# Side-chain replacements in a minibinder against a short-chain dehydrogenase

The binder covered a strand, a long adjoining loop and parts of the neighbouring helices on a short-chain dehydrogenase from Pseudomonadota. This surface combined nonpolar side chains, acidic residues and exposed backbone. All structures and binding effects described here were predicted by computation, and none was measured.

Target sequence: MSGTLAILGGCGGIGRALFSAAQDAGYAPLVFDLPDSIADHGFPDIPCIPVDATDPHSLAEAAADCPEDLAGLVNLCGFTAPSRPVLGQDAQVWENVLTGNLTSAFHAAQAFAPRIQTGGAMVLTGSGLGHYARPGFGPYAVSKAGIAALTRQLALECAPQLRVNCVAPSAVNTAFLTGGTGRPVDDSALDLDLDAYASAIPLGRIAEAEDVTGPILFLLSDAARYMTGQVLHINGGAYMP

Starting binder, 77 residues: GEIFLFKVRVRNKKGRETFIIANRPIDEKEVANLTAEERKGYLESLKQHLEKLFADPIQKMPNLRRIGAETKVLPDN

Predicted structure:
């Protein structure tokens, strides 16, 4: 499969790696991200279109500017909030995470699916935290579990014209782990001891962005032509659902 | 350091305008000893480099037409 590939959240670490890998695979990637993410990342040589993924009008306009024969959509948008127990979580923080991660994925699918060629595909971004729990990640975990459910609904309803699958990575060595998501920075958004975390992973290291881009390109390809509604876990063996 | 932004203004068929944006970090080693005039030349070379990148993305967005371009230098994080 080749052609134009829309990438939301493409200025982040996974998105930058996917841009290069998609070009090498013969796609023409089009990258969309928040204006602040585009300016902040300093990512060289990638033309980016500003979009606000929380605004359905912004997404609809971005999609309308795309060709009607996209090979696919990859939605990499997502962020987390500072660690806090669910029962003490601020309601606005909860709403912001669900809006930014889950509702935006619904809006993006709604806006872009009509632009994807028959036989094309969508890849959504879940998380391991959509399938197991870790203290302090309540709204993030709920949003990523919701993305897995949204993936199944879209896959069923868009078949046979489109395949819709989800990647569920564990921690990836990117600016996301250190707070560089293009949203307002919160110093406590993600506080991981990376060495201790890596030592617990069966494959013995934290994933790099390229560990995720390969599976994404596989899900977009004809090699995955019989896969829809699936969650592909990319976690070094850290958990096995 | 600093980041060089190149913004291409585009317009869709309904008259709505937006930008396609690319950037390149300004290499501190390359600019450390430049005169003001040499710095202008360096920034123009970055613009020309980024300009070449926009031909393909604009061709892939048939509902958009390029109507202008602008540059900006921003502080790095």
């Amino acid at each position: 499969m080749s052609g134009t590939l829309a990438i939301l959240g493409g200025c982040g670490g996974i998105g930058r790696a996917l841009f290069s890998a998609a070009q090498d695979a013969g796609y023409a990637p089009l990258v969309f991200d928040l204006p602040d993410s585009i300016a902040d990342h300093g990512f060289p040589d990638i033309p980016c279109i500003p979009v606000d993924a929380t605004d359905p009008h912004s997404l609809a306009e971005a999609a309308a500017d795309c060709p009607e024969d996209l090979a696919g959509l990859v939605n990499l948008c997502g962020f987390t909030a500072p660690s806090r127990p669910v029962l003490g979580q601020d309601a606005q923080v909860w709403e912001n995470v669900l809006t930014g991660n889950l509702t935006s994925a619904f809006h993006a699918a709604q806006a872009f699916a009509p632009r994807i060629q028959t036989g094309g595909a969508m890849v959504l971004t879940g998380s391991g935290l959509g399938h197991y729990a870790r203290p302090g990640f309540g709204p993030y975990a709920v949003s990523k579990a919701g993305i897995a459910a949204l993936t199944r609904q879209l896959a069923l309803e868009c078949a046979p014209q489109l395949r819709v699958n989800c990647v569920a990575p564990s921690a990836v060595n990117t600016a996301f782990l250190t707070g560089g998501t293009g949203r307002p920075v919160d110093d406590s958004a993600l506080d991981l001891d990376l060495d201790a975390y890596a030592s617990a992973i069966p494959l013995g290291r934290i994933a790099e962005a390229e560990d995720v881009t390969g599976p994404i390109l596989f899900l977009l390809s004809d090699a995955a032509r019989y896969m829809t509604g699936q969650v592909l876990h990319i976690n070094g063996g850290a958990y096995m659902p | 350091g600093e980041i060089f932004l190149f913004k291409v203004r585009v317009r869709n068929k309904k008259g709505r305008e937006t930008f396609i944006i690319a950037n390149r970090p300004i290499d501190e080693k390359e600019v450390a000893n430049l005169t003001a005039e040499e710095r202008k030349g360096y920034l123009e070379s970055l613009k020309q480099h980024l300009e070449k990148l926009f031909a393909d993305p604009i061709q892939k967005m048939p509902n958009l037409r390029r109507i202008g371009a602008e540059t900006k230098v921003l502080p790095d994080n």

In the starting model, the binder's second strand lay along the target, with backbone hydrogen bonds from binder I21 to target C48 and from binder N23 to target D45. The binder's second helix and the following loop covered the adjacent surface. Below, target residues are marked as such, and all others belong to the binder.

## Trial 1: I20L/N23R/K60E

I20 rested on target P47 and I49, and K60 on target A28, while N23 hydrogen-bonded to the backbone of target I38, F43 and D45. The I20L/N23R/K60E variant was predicted to bind more weakly than the starting design, which remained the running best.

The variant could not be placed reliably on the target. Arginine may have been too long to reproduce the asparagine's hydrogen bonds, but its effect was not isolated.

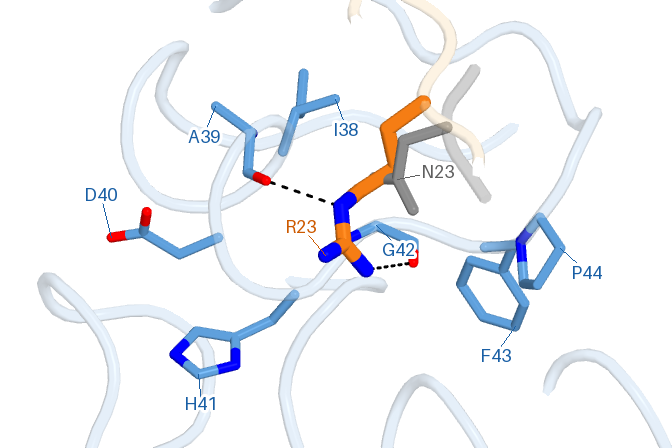
N23R beside target residues I38 to P44, with the old side chain gray, the new one orange and the target's residues blue. Each close-up shows one of several predicted models, with close polar atoms joined by dashes; the text counts only contacts that most of the models share.

## Trial 2: R16E/I20W/N77R

R16 formed a salt bridge with target E61, I20 lay against target P47 and I49, and N77 grazed target D40. The computed result for R16E/I20W/N77R was poorer binding, and the set was dropped.

No dependable complex emerged. Charge repulsion between E16 and target E61, or crowding by the tryptophan, could have contributed.

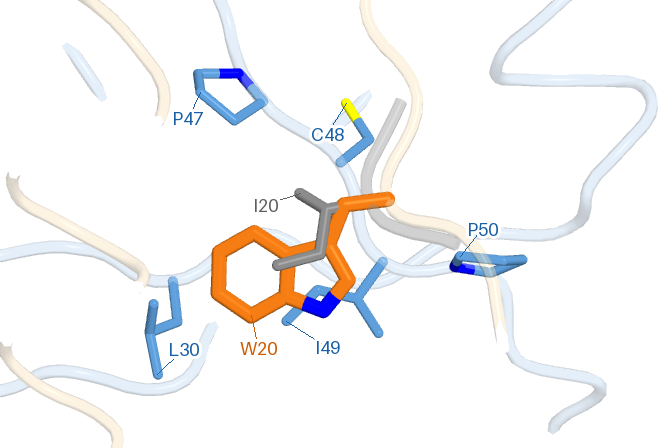
I20W with target L30, P47, C48, I49 and P50.

## Trial 3: R24H

R24, on the second strand, formed a salt bridge with target D45. The predicted effect of R24H was to boost binding, and the variant became the running best.

H24 hydrogen-bonded to target D45. L50 also gained contact with that aspartate, and R16 gained a hydrogen bond to the backbone of target E61. The more compact histidine may have let neighbouring residues settle closer while still giving the aspartate a polar partner.

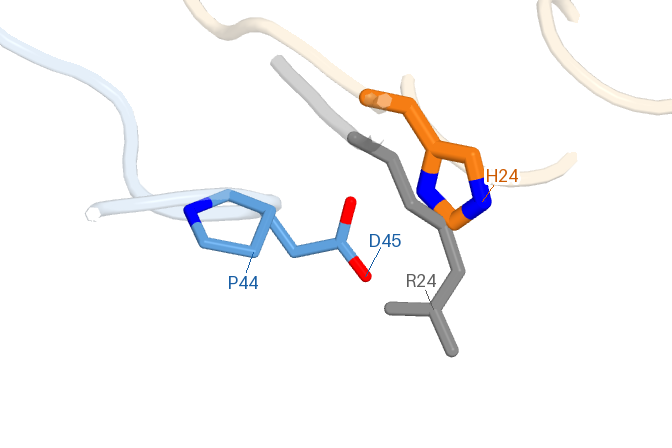
R24H with target P44 and D45.

## Trial 4: K60L

K60, in the second helix, lay against target A28 and L30. The prediction was that, if K60L were made, binding would be severely compromised, so the running best was unchanged.

The variant had no trustworthy bound orientation. Leucine would ordinarily suit such nonpolar neighbours, so the contacts did not explain the loss.

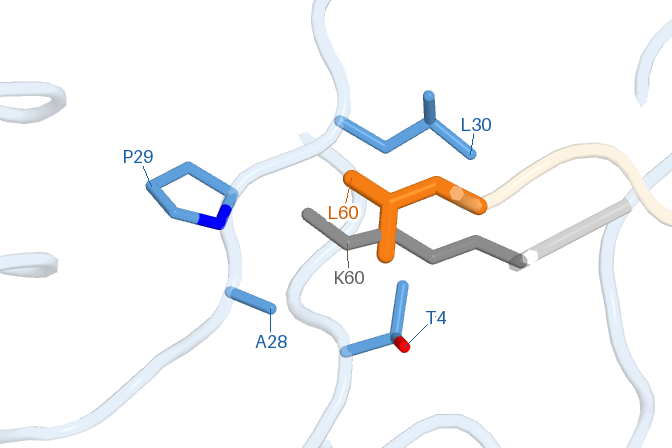
K60L with target T4, A28, P29 and L30.

## Trial 5: F6L/F19A/K60L

F6, on the first strand, had no persistent target contact. F19, on the second, brushed target C48, I49 and P50, and K60 met target A28 and L30. The F6L/F19A/K60L variant was expected to bind far more weakly than the running best and was discarded.

Its placement was uncertain. K60L alone had already caused a large predicted loss, leaving any cost of removing the phenylalanines unknown.

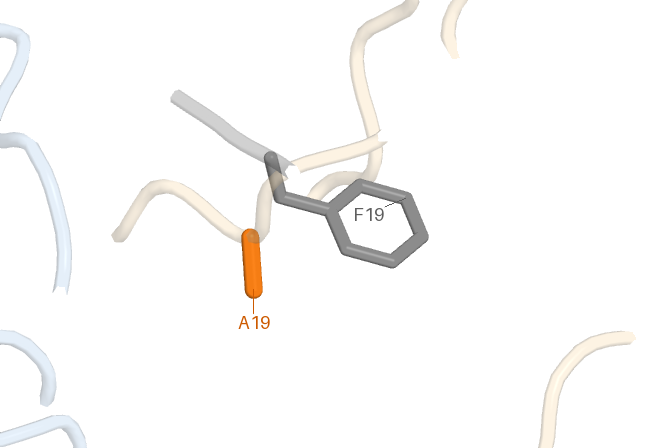
F19A, with the variant laid onto the earlier design's pose and no target residue near enough to draw.

## Trial 6: L5Y/R16K/I21H

L5 touched target A39, R16 formed salt bridges with target E61 and D65, and the I21 side chain sat against target I38 and P50. For L5Y/R16K/I21H, the modelled result was much poorer binding, and none of the replacements was kept.

New contacts could not be assigned with confidence. A polar histidine may have fitted the nonpolar site of I21 badly, although either other replacement could share responsibility.

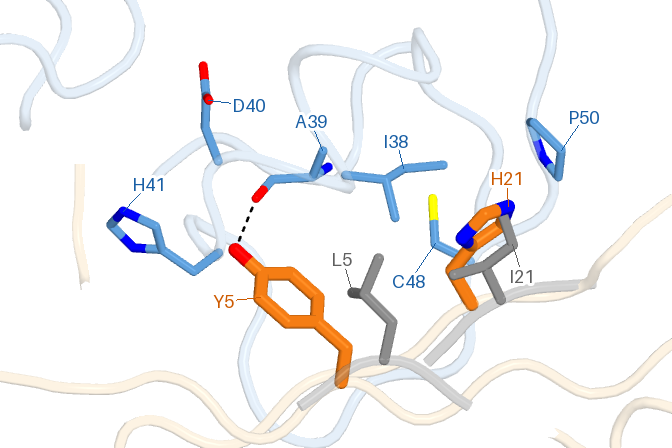
I21H and L5Y with target I38, A39, D40, H41, C48 and P50.

## Trial 7: I3K

I3, on the first strand, leaned on target H41. What I3K did in the prediction was reduce binding, so isoleucine was retained.

K3 hydrogen-bonded to the backbone of target D40 instead. A bond from a flexible lysine apparently did not repay the lost packing against the histidine ring.

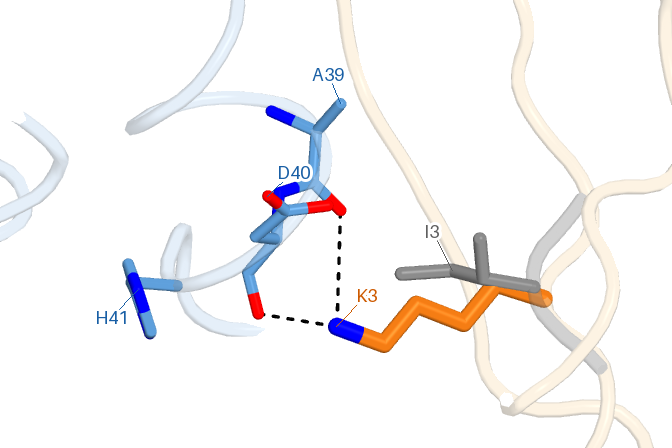
I3K with target A39, D40 and H41.

## Trial 8: I3M/H24R/P62Y

I3 touched target H41, H24 hydrogen-bonded to target D45, and the loop residue P62 met target P67. With I3M/H24R/P62Y in place, binding would be expected to suffer greatly, and the set was rejected.

No reliable arrangement was found. H24R undid an earlier gain, and exchanging a rigid proline for a bulky tyrosine may also have disturbed the loop.

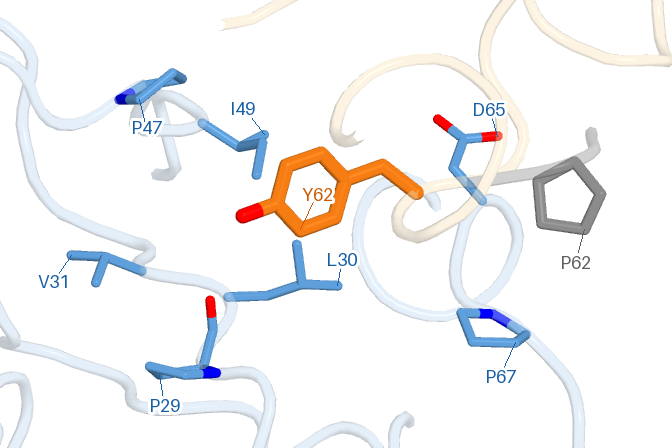
P62Y, with the variant laid onto the earlier design's pose, near target residues including L30, I49, D65 and P67.

## Trial 9: I20V

I20 covered target P47 and I49 beside the paired strands. The I20V variant was predicted to show weaker binding than the running best and was not adopted.

V20 reached the same two residues, but R16 lost its hydrogen bond to the backbone of target E61. Valine, one carbon smaller, probably filled this nonpolar site less completely.

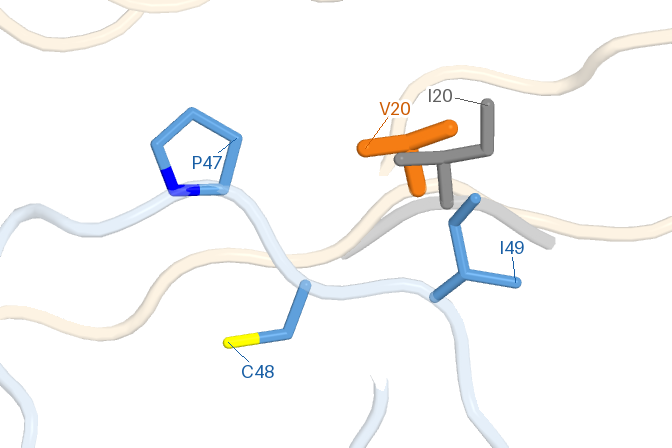
I20V with target P47, C48 and I49.

## Trial 10: I3S

In the running best, I3 still rested on target H41. The computed outcome of I3S was poorer binding, and I3 again stayed.

S3 made no lasting target contact. N23 gained contact with target G42 but lost its hydrogen bond to target I38, and R16 lost its backbone bond to target E61 and its salt bridge to target D65. Together with I3K, this suggested that nonpolar bulk here helped seat the binder.

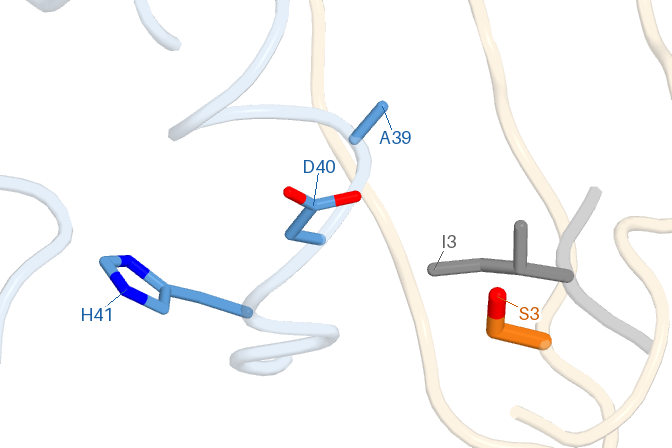
I3S with target A39, D40 and H41.

## Trial 11: T18R

T18, on the second strand, only skimmed target P50. The modelled effect of T18R was to strengthen binding, and it joined R24H in the running best.

R18 lay against target E61 and D65 and formed salt bridges with both. R16 gave up its bridge to target D65 and its backbone bond to target E61, and I20 lost contact with target I49. Arginine's reach to the acidic helix presumably outweighed these losses.

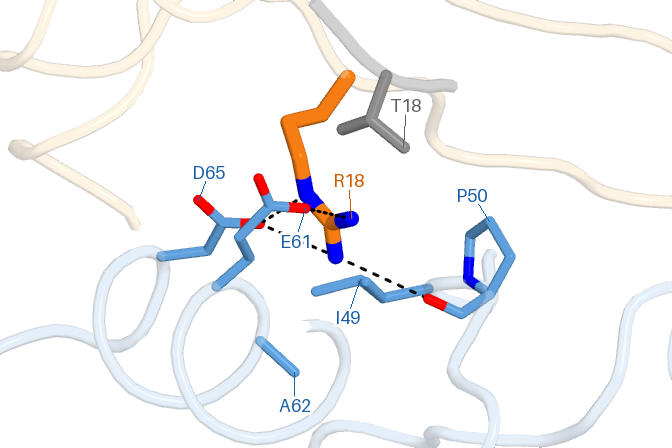
T18R with target I49, P50, E61, A62 and D65.

## Trial 12: F19V

F19 made only marginal contact with target C48, I49 and P50. If F19V were made, binding was predicted to be compromised, so phenylalanine was kept.

V19 remained equally peripheral, but other contacts changed. Among them, R18 no longer lay against target D65, nor I21 against target P50, while I20 regained target I49. The ring may have supported the strand's position indirectly.

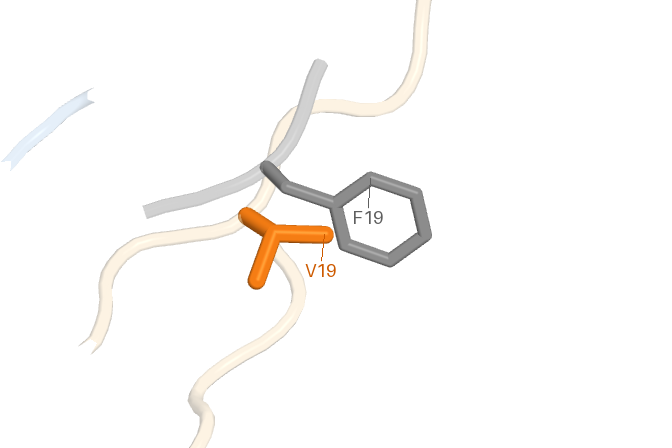
F19V, with no target residue close enough to be drawn.

## Trial 13: P57V/K60L/D76V

In the second helix, P57 now just reached target P47, and K60 target P67. D76, near the binder's end, grazed target H41. The P57V/K60L/D76V variant was expected to bind more strongly than the running best, and all three replacements were carried forward.

V57 settled on target P47 and L60 on target A28 and L30, whereas V76 had no stable target contact. L5 moved from target A39 to H41, N23 bonded to that histidine's backbone, and I20 regained target I49, though R18 lost target E61. Since K60L alone had been unfavourable, its effect appeared to depend on context. Removing the proline may have let the helix present the leucine differently, but D76V and the earlier T18R were also present.

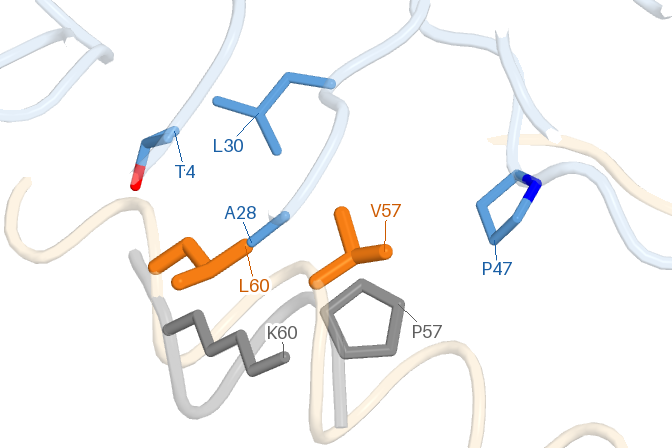
K60L and P57V with target T4, A28, L30 and P47.

## Trial 14: R18T/H24R/M61A

R18 touched target P50 and paired with target D65, H24 hydrogen-bonded to target D45, and M61 spanned target L30, F32, I49 and D65. The predicted result for R18T/H24R/M61A was poorer binding, and the running best stood.

R24 restored a salt bridge to target D45, but T18 and A61 made only glancing contacts, and L60 lost target L30. Shortening the methionine probably sacrificed useful packing, although its cost could not be separated from the reversal of two earlier gains.

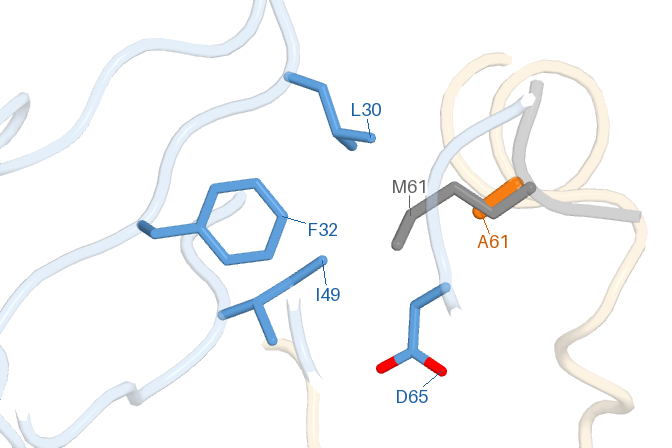
M61A with target L30, F32, I49 and D65.

## Trial 15: I20F/H24K/L64Y

I20 sat on target P47 and I49, while H24 and the third-strand residue L64 both contacted target D45. What I20F/H24K/L64Y did was sharply reduce computed binding, and it was set aside.

The binder shifted on the target. F20 kept only target I49, K24 scarcely reached target D45, and N23 lost hydrogen bonds to target H41 and F43. Y64 added a hydrogen bond to target D65. The larger aromatic side chains may have displaced the binder, but no single cause was isolated.

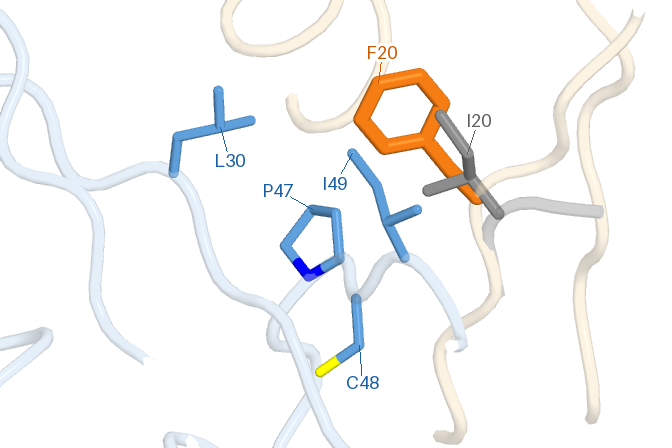
I20F with target L30, P47, C48 and I49.

## The resulting design and the target's preferences

The overall best came from trial 13 and carried T18R/R24H/P57V/K60L/D76V. It was predicted to bind far better than the start, with a confidently modelled interface.

Final sequence: GEIFLFKVRVRNKKGRERFIIANHPIDEKEVANLTAEERKGYLESLKQHLEKLFADVIQLMPNLRRIGAETKVLPVN

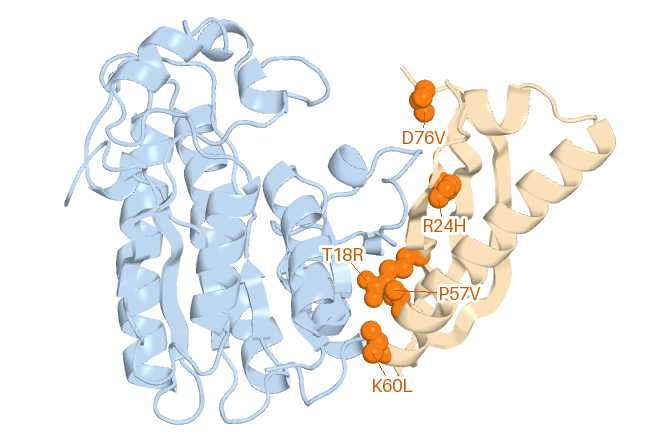
The whole final complex, with the target pale blue, the binder pale orange and side chains that differ from the start as orange spheres.

The predictions favoured an interface built on the second strand, with I21 paired to target C48 and N23 bonded to the backbone of the target loop. Single replacements supported histidine over arginine at position 24, facing target D45, arginine at 18 near the acidic helix, and isoleucine over valine at 20, on target P47 and I49. Nonpolar V57, L60 and M61 covered the patch around target L30 and P47, although their individual benefits were not established.

The predictions disfavoured lysine or serine at position 3, shrinking F19, and introducing L60 without its accompanying replacements. Aromatic residues at 20 and replacements of R16, I21 or N23 also fared badly, but were tried only in combinations.